# Nanobody swaps against a putative Se/S carrier protein-like domain

The target is a putative Se/S carrier protein-like domain-containing protein from Fretibacterium, possibly just one domain of it: MSESTGARHYVLFPDVKNAQSLYELMKAAGVRCTFAPTPREADRCCGLAVLYQDAGERGRIERMAAENGVQVLRFFDGATGDPDRMKFC

The starting binder is a 123-residue nanobody (VHH), numbered sequentially rather than by an antibody scheme: QVQLQESGGGLVQPGGSLRLSCAASGDRFEKYIMGWYRQAPGHQRELVAVKHFKVMKFYTESVKGRFTISRDNARKMVYLQMNSLKPEDTAVYYCNAEYDMDGGGGPIFEDYWGQGTQVTVSS

The target site includes helix residues Val16, Gln20, Tyr23 and Lys27, a strand running from Cys33 to Pro37, and nearby Arg8, Arg32 and Leu48. All structures and binding effects here are computed, and none has been measured. Each mutant is built on the best design so far and compared with it.

## Y59R/D102Y

With Y59R/D102Y, predicted binding is reduced. Beforehand, CDR2 Tyr59 only grazes target Val16, and CDR3 Asp102 forms a salt bridge with target Arg8. The mutant has no reliable pose to show which swap matters, and the starting design stays.

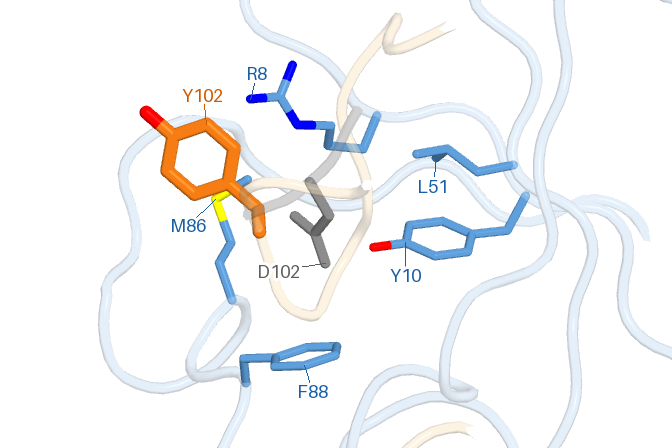
D102Y near target Arg8, Tyr10 and Leu51, with the old side chain gray, the new one orange and target residues blue. Dashes in these pictures mark polar contacts in a single prediction; a bond that most other predictions lack is treated as absent in the text.

## V55A/F109I

V55A/F109I leaves predicted binding essentially unchanged and is not kept. CDR2 position 55 makes no lasting contact with either side chain. In CDR3, Phe109 rests against target Arg32 while isoleucine hardly reaches it, suggesting that this ring contact is dispensable.

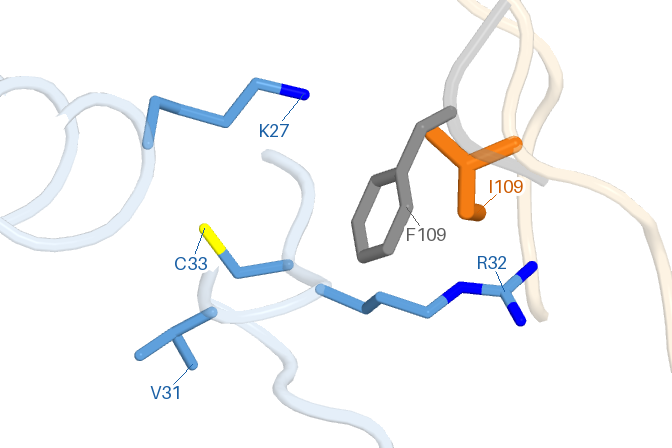
F109I beside target Lys27, Val31 and Arg32.

## F58L

F58L comes out about level in the prediction and is set aside. CDR2 Phe58 covers target Pro37, Gly47 and Leu48, and leucine gives up Pro37 but holds the others. This nonpolar patch apparently does not require an aromatic ring.

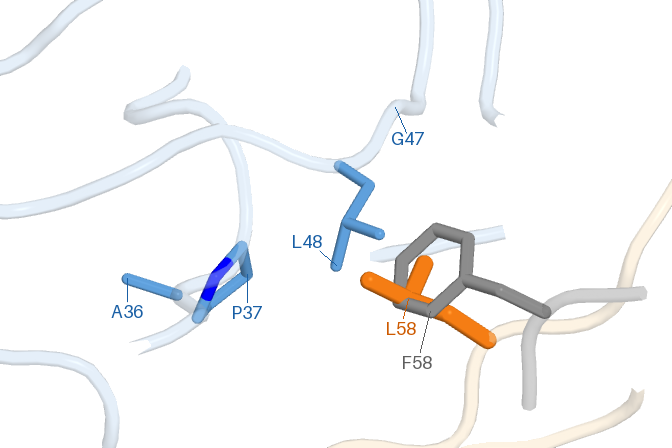
F58L with target Pro37, Gly47 and Leu48.

## E98W/M101L

Under the CDR3 swaps E98W/M101L, computed binding goes down, so both are dropped. Glu98 hydrogen-bonds to target Tyr23 and Thr34 and pairs with Lys27, whereas binder Met101 just brushes target Arg8. A bulky indole may fit that polar spot poorly, though no dependable pose emerges to confirm it.

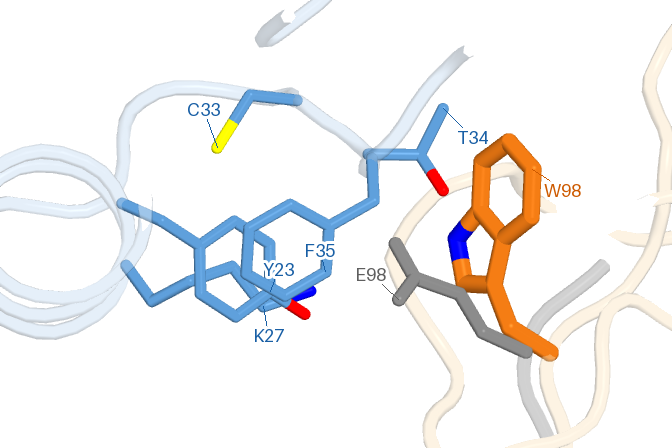
E98W laid onto the earlier design's pose, near target Tyr23, Lys27 and Thr34.

## F53G/D102Y

F53G/D102Y is predicted to boost binding and becomes the best design so far. CDR2 position 53 has no steady contact before or after. Binder Tyr102 trades the salt bridge for packing against target Arg8 and Leu51. The pose shifts, bringing binder Leu47 onto target Val16 and binder Met101 onto target Gln53, while binder Glu98 loses its bridge to target Lys27.

Neither swap can take sole credit. Since D102Y is tolerated here, Y59R becomes the likelier cause of the first mutant's result.

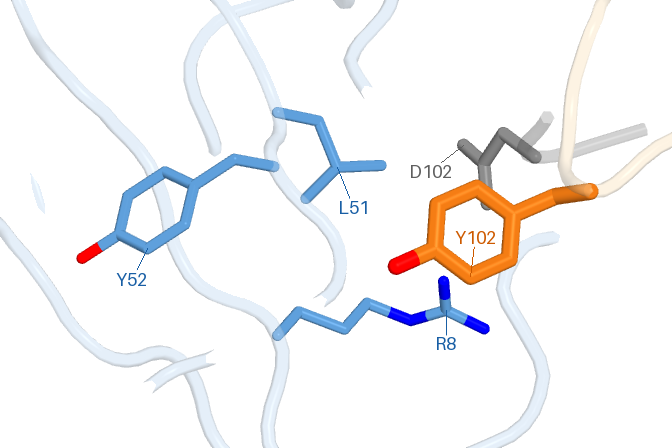
D102Y with target Arg8, Leu51 and Tyr52, the old binder laid onto the new pose.

## H52G/F58W

With H52G/F58W in CDR2, predicted binding hardly moves, and neither swap is retained. Removing His52 gives up packing on target Pro37, and Trp58 keeps target Leu48 while exchanging Pro37 and Gly47 for Val16 and Phe88. The backbone of binder Gly53 and Lys54 now hydrogen-bonds to target Asp84, but Lys54 also nears the like-charged target Arg85. The gains and losses may cancel.

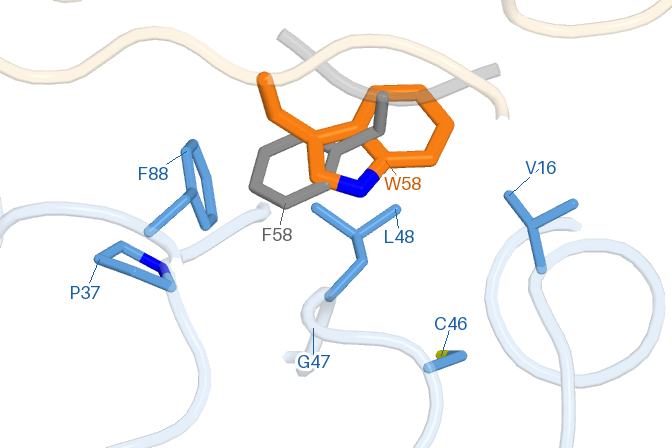
F58W among target Val16, Pro37, Leu48 and Phe88.

## F109Y

F109Y improves predicted binding and is carried forward. In the current pose, binder Phe109 lies against target Lys27, Gly30, Val31 and Arg32, yet tyrosine only skims Lys27. The benefit may be indirect: binder Glu98 gains a hydrogen bond to the backbone of target Phe35, and binder Asp111 gains one to target Tyr23.

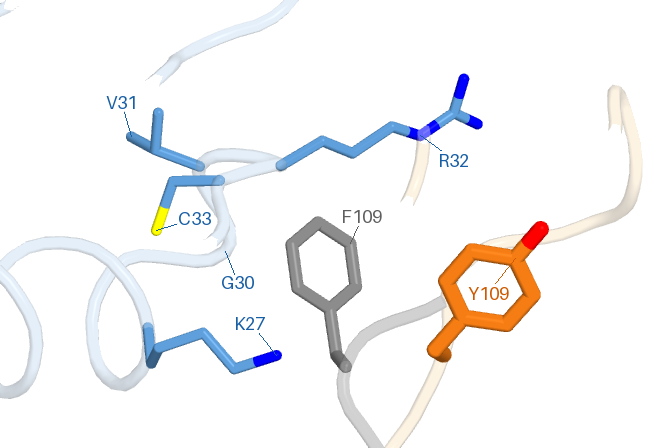
F109Y near target Lys27, Gly30, Val31 and Arg32.

## E98L/D100S

The CDR3 mutant E98L/D100S comes out far behind in the prediction and is discarded. Leucine cannot supply Glu98's hydrogen bonds to target Tyr23, Thr34 and Phe35. Binder Asp100 has only marginal contact with Thr34 at this stage, but replacing both acids may leave this polar region short of partners. Without a credible pose, that remains an inference.

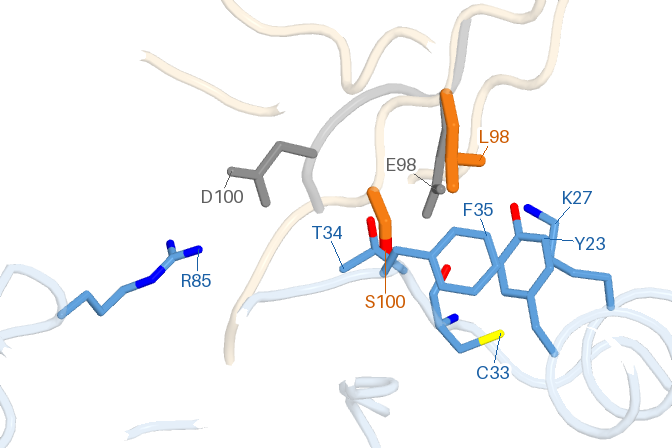
E98L/D100S laid onto the earlier design's pose, near target Tyr23, Lys27, Thr34 and Phe35.

## Y59S/I108V

Y59S/I108V sharply reduces predicted binding, leaves no reliable pose and is not adopted. CDR3 Ile108 leans on target Arg32, and valine is only a little shorter. Binder Tyr59 scarcely meets target Val16, so the contacts do not explain so large a drop.

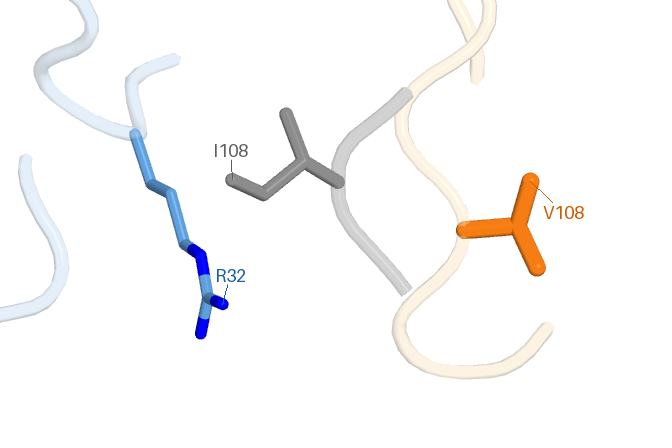
I108V laid onto the earlier design's pose, beside target Arg32.

## V50T/D111L

For V50T/D111L, computed binding goes down and the best design so far stands. CDR2 position 50 grazes target Leu48 either way. CDR3 Asp111 hydrogen-bonds to target Tyr23 and bridges to Lys27, which leucine cannot do, and binder Glu98 also loses its bond to the target Phe35 backbone. These polar losses plausibly outweigh new packing by binder His52 and Met56.

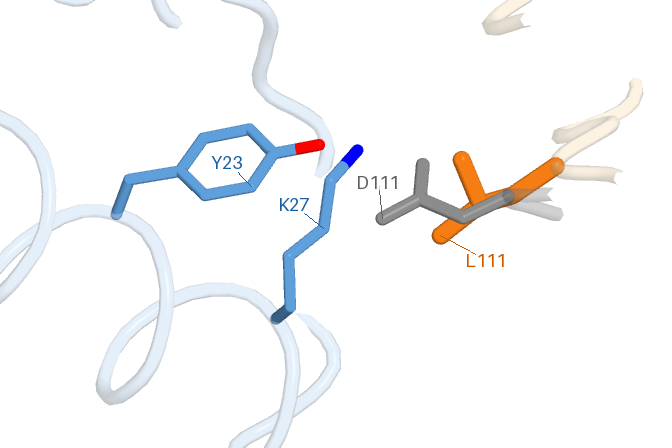
D111L facing target Tyr23 and Lys27.

## F58A/P107L

F58A/P107L comes out ahead in the prediction, and both swaps are kept. Binder Ala58 retains only target Leu48, and CDR3 position 107 makes no steady contact as proline or leucine. However, binder Val50 now packs against Leu48, and binder Met56 against target Phe35 and Ala36. Removing the ring may let these neighbors settle closer, although P107L could contribute too. Binder His52 loses target Pro37, and binder Glu98 loses target Thr34.

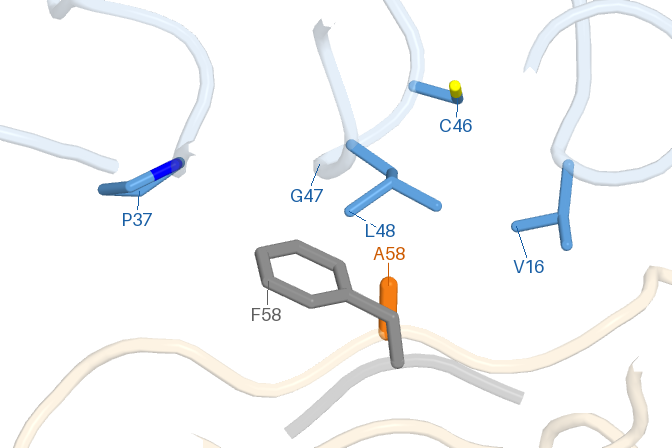
F58A with target Pro37, Gly47 and Leu48.

## Y102N

Y102N makes little difference to predicted binding, so tyrosine stays. Binder Tyr102 now sits against target Thr34 and Leu51, while asparagine reaches just Thr34. The ring's contact with Leu51 seems to add little.

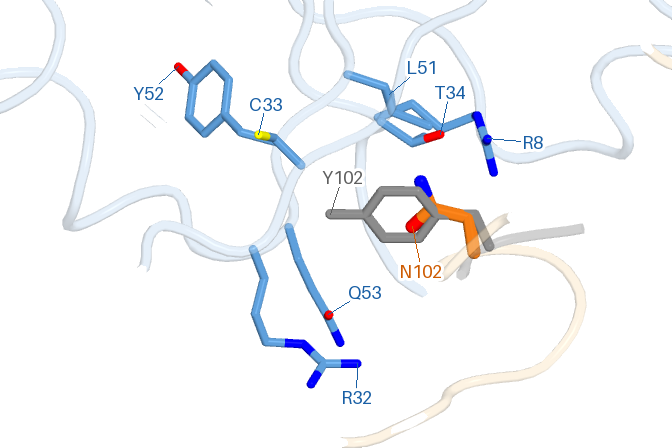
Y102N near target Thr34, Leu51 and Gln53.

## G53S/Y59D

The CDR2 pair G53S/Y59D is predicted to diminish binding greatly and is dropped. Gly53 has no lasting contact, Tyr59 hardly reaches target Val16, and the mutant finds no trustworthy pose. Each Tyr59 replacement has fared poorly, hinting that it supports the binder's own structure, though a second swap is always present.

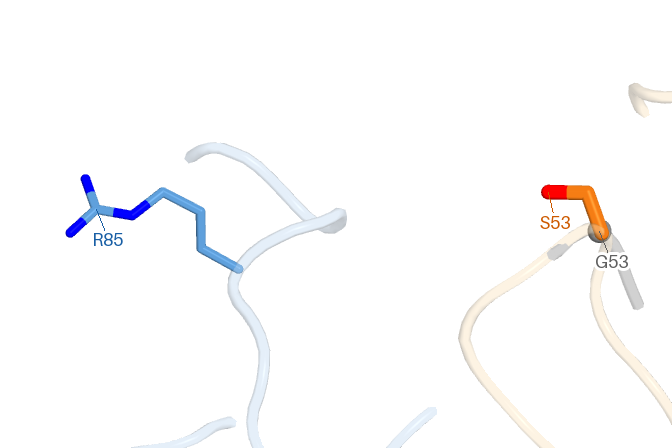
G53S near target Arg85.

## E98K/Y109T

With E98K/Y109T, computed binding goes up, giving a new best design so far. Binder Glu98 has been hydrogen-bonding to target Tyr23 and bridging to Lys27, while Lys98 instead packs against Tyr23 and Phe35. Binder Thr109 largely releases the tyrosine's contact with Lys27.

The pose shifts, and binder Asp100 takes over the bond to Tyr23 and the bridge to Lys27, as binder Asp111 loses its own bridge. Another acid can thus fill Glu98's role, which may explain why a charge reversal is tolerated. The two swaps' contributions cannot be separated.

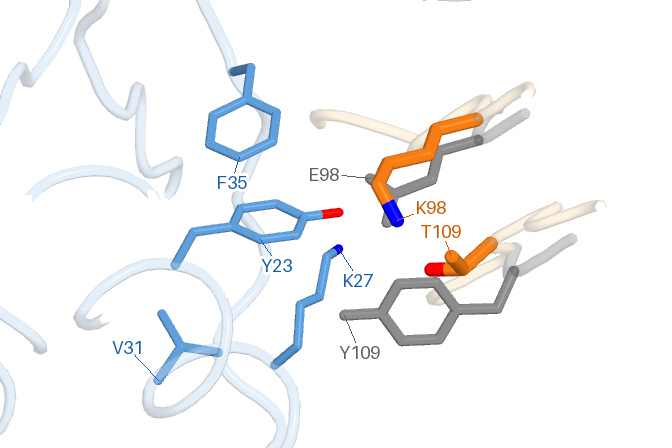
E98K/Y109T with target Tyr23, Lys27 and Phe35.

## G106I

After G106I, predicted binding is about the same, and glycine is retained. CDR3 Gly106 brushes target Arg32, and in a shifted pose isoleucine only brushes target Gln53. The added bulk finds little to cover, and binder Asp100 loses packing on target Tyr23 and Cys33.

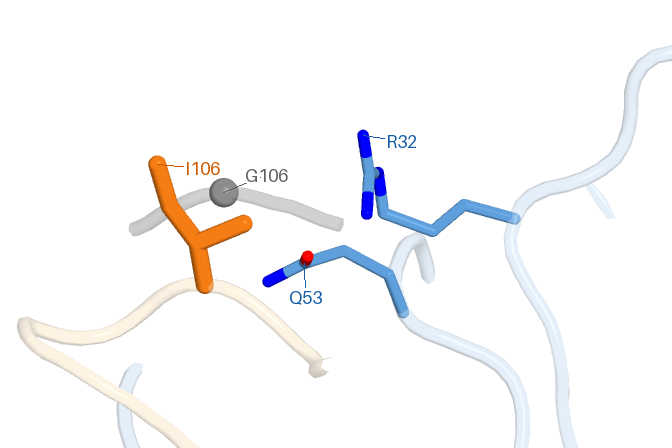
G106I near target Arg32 and Gln53, the old binder laid onto the new pose.

## V50I

V50I leaves computed binding roughly where it is and is not kept. Binder Val50 contacts target Leu48, and the larger isoleucine also reaches Phe35. Binder Val55 gains target Pro37, while binder Asp100 loses target Cys33. Either branched side chain seems to suit this hydrophobic patch.

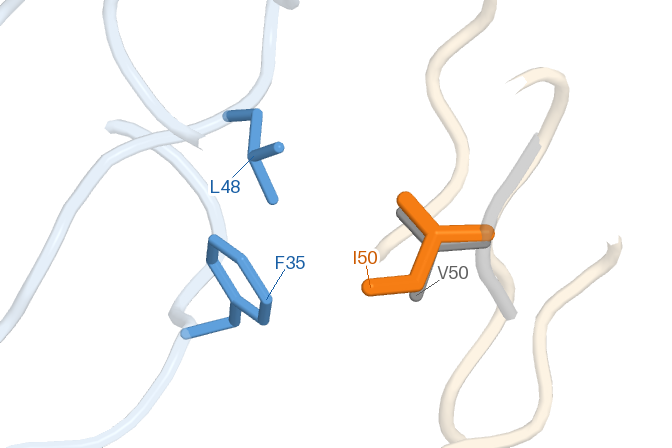
V50I against target Phe35 and Leu48.

## K31D/Y99R

K31D/Y99R has no clear effect on predicted binding and is set aside. Neither CDR1 position 31 nor CDR3 position 99 holds a target contact before or after, which probably explains why these charge changes matter little.

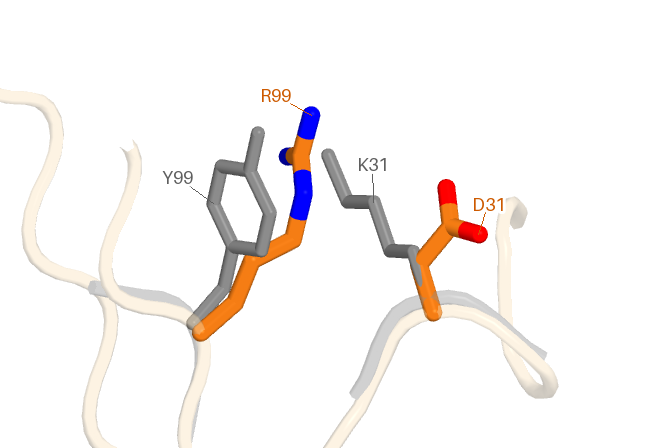
K31D/Y99R, with no target residue close enough to be drawn.

## L107Q/T109P

L107Q/T109P in CDR3 comes out behind in the prediction and is not adopted. Leu107 by now packs against target Arg32, and glutamine replaces that with a backbone hydrogen bond. Position 109 grazes target Lys27 either way. The pose shifts, and binder Asp100 loses its hold on target Tyr23 and Lys27, a likely reason for the decline. Proline's rigidity may redirect the loop, but neither swap is tested alone.

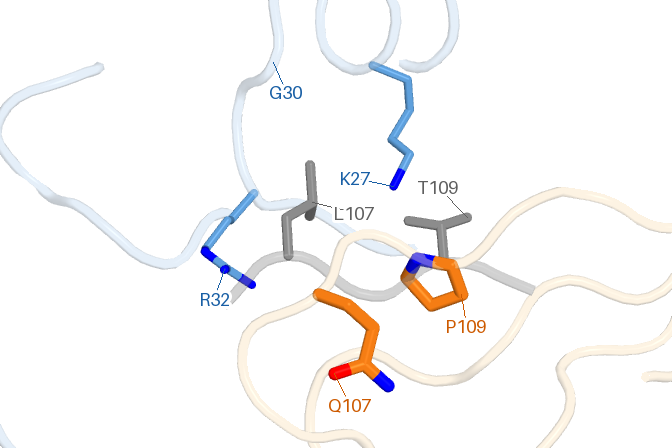
L107Q/T109P near target Lys27, Gly30 and Arg32.

## The final design

The best design overall carries F53G/F58A/E98K/D102Y/P107L/F109T. Its predicted binding is far better than the starting design's, and its interface is modelled with confidence.

Final sequence: QVQLQESGGGLVQPGGSLRLSCAASGDRFEKYIMGWYRQAPGHQRELVAVKHGKVMKAYTESVKGRFTISRDNARKMVYLQMNSLKPEDTAVYYCNAKYDMYGGGGLITEDYWGQGTQVTVSS

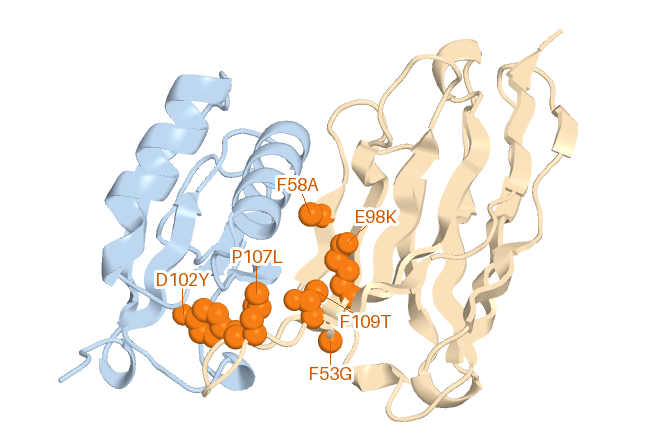
The final complex, with the target pale blue, the binder pale orange and side chains that differ from the start as orange spheres.

## What this target wants

The predictions favor nonpolar cover over target Val16, Phe35, Ala36, Pro37 and Leu48, supplied by binder Ile33, Leu47, Val50, Met56 and Ala58. Position 58 can be small, and tryptophan there brings no evident gain. The framework backbone at binder Arg45 and Leu47 adds hydrogen bonds to target Gln20.

They also favor a CDR3 acid that reaches target Tyr23 and Lys27, a role finally held by Asp100, which also bonds to target Thr34. Binder position 98 works with a long, flexible, charged side chain of either sign, depending on the pose. At the edge, binder Tyr102 lies along target Thr34, Leu51, Tyr52 and Gln53, though asparagine does about as well, and binder Leu107 rests on target Arg32.

On the binder, the predictions argue against replacing Tyr59, putting tryptophan or leucine at 98, or disturbing the acids facing target Lys27 with no substitute in place. They also suggest caution with proline at 109. Each of these warnings rests on paired swaps and is therefore tentative.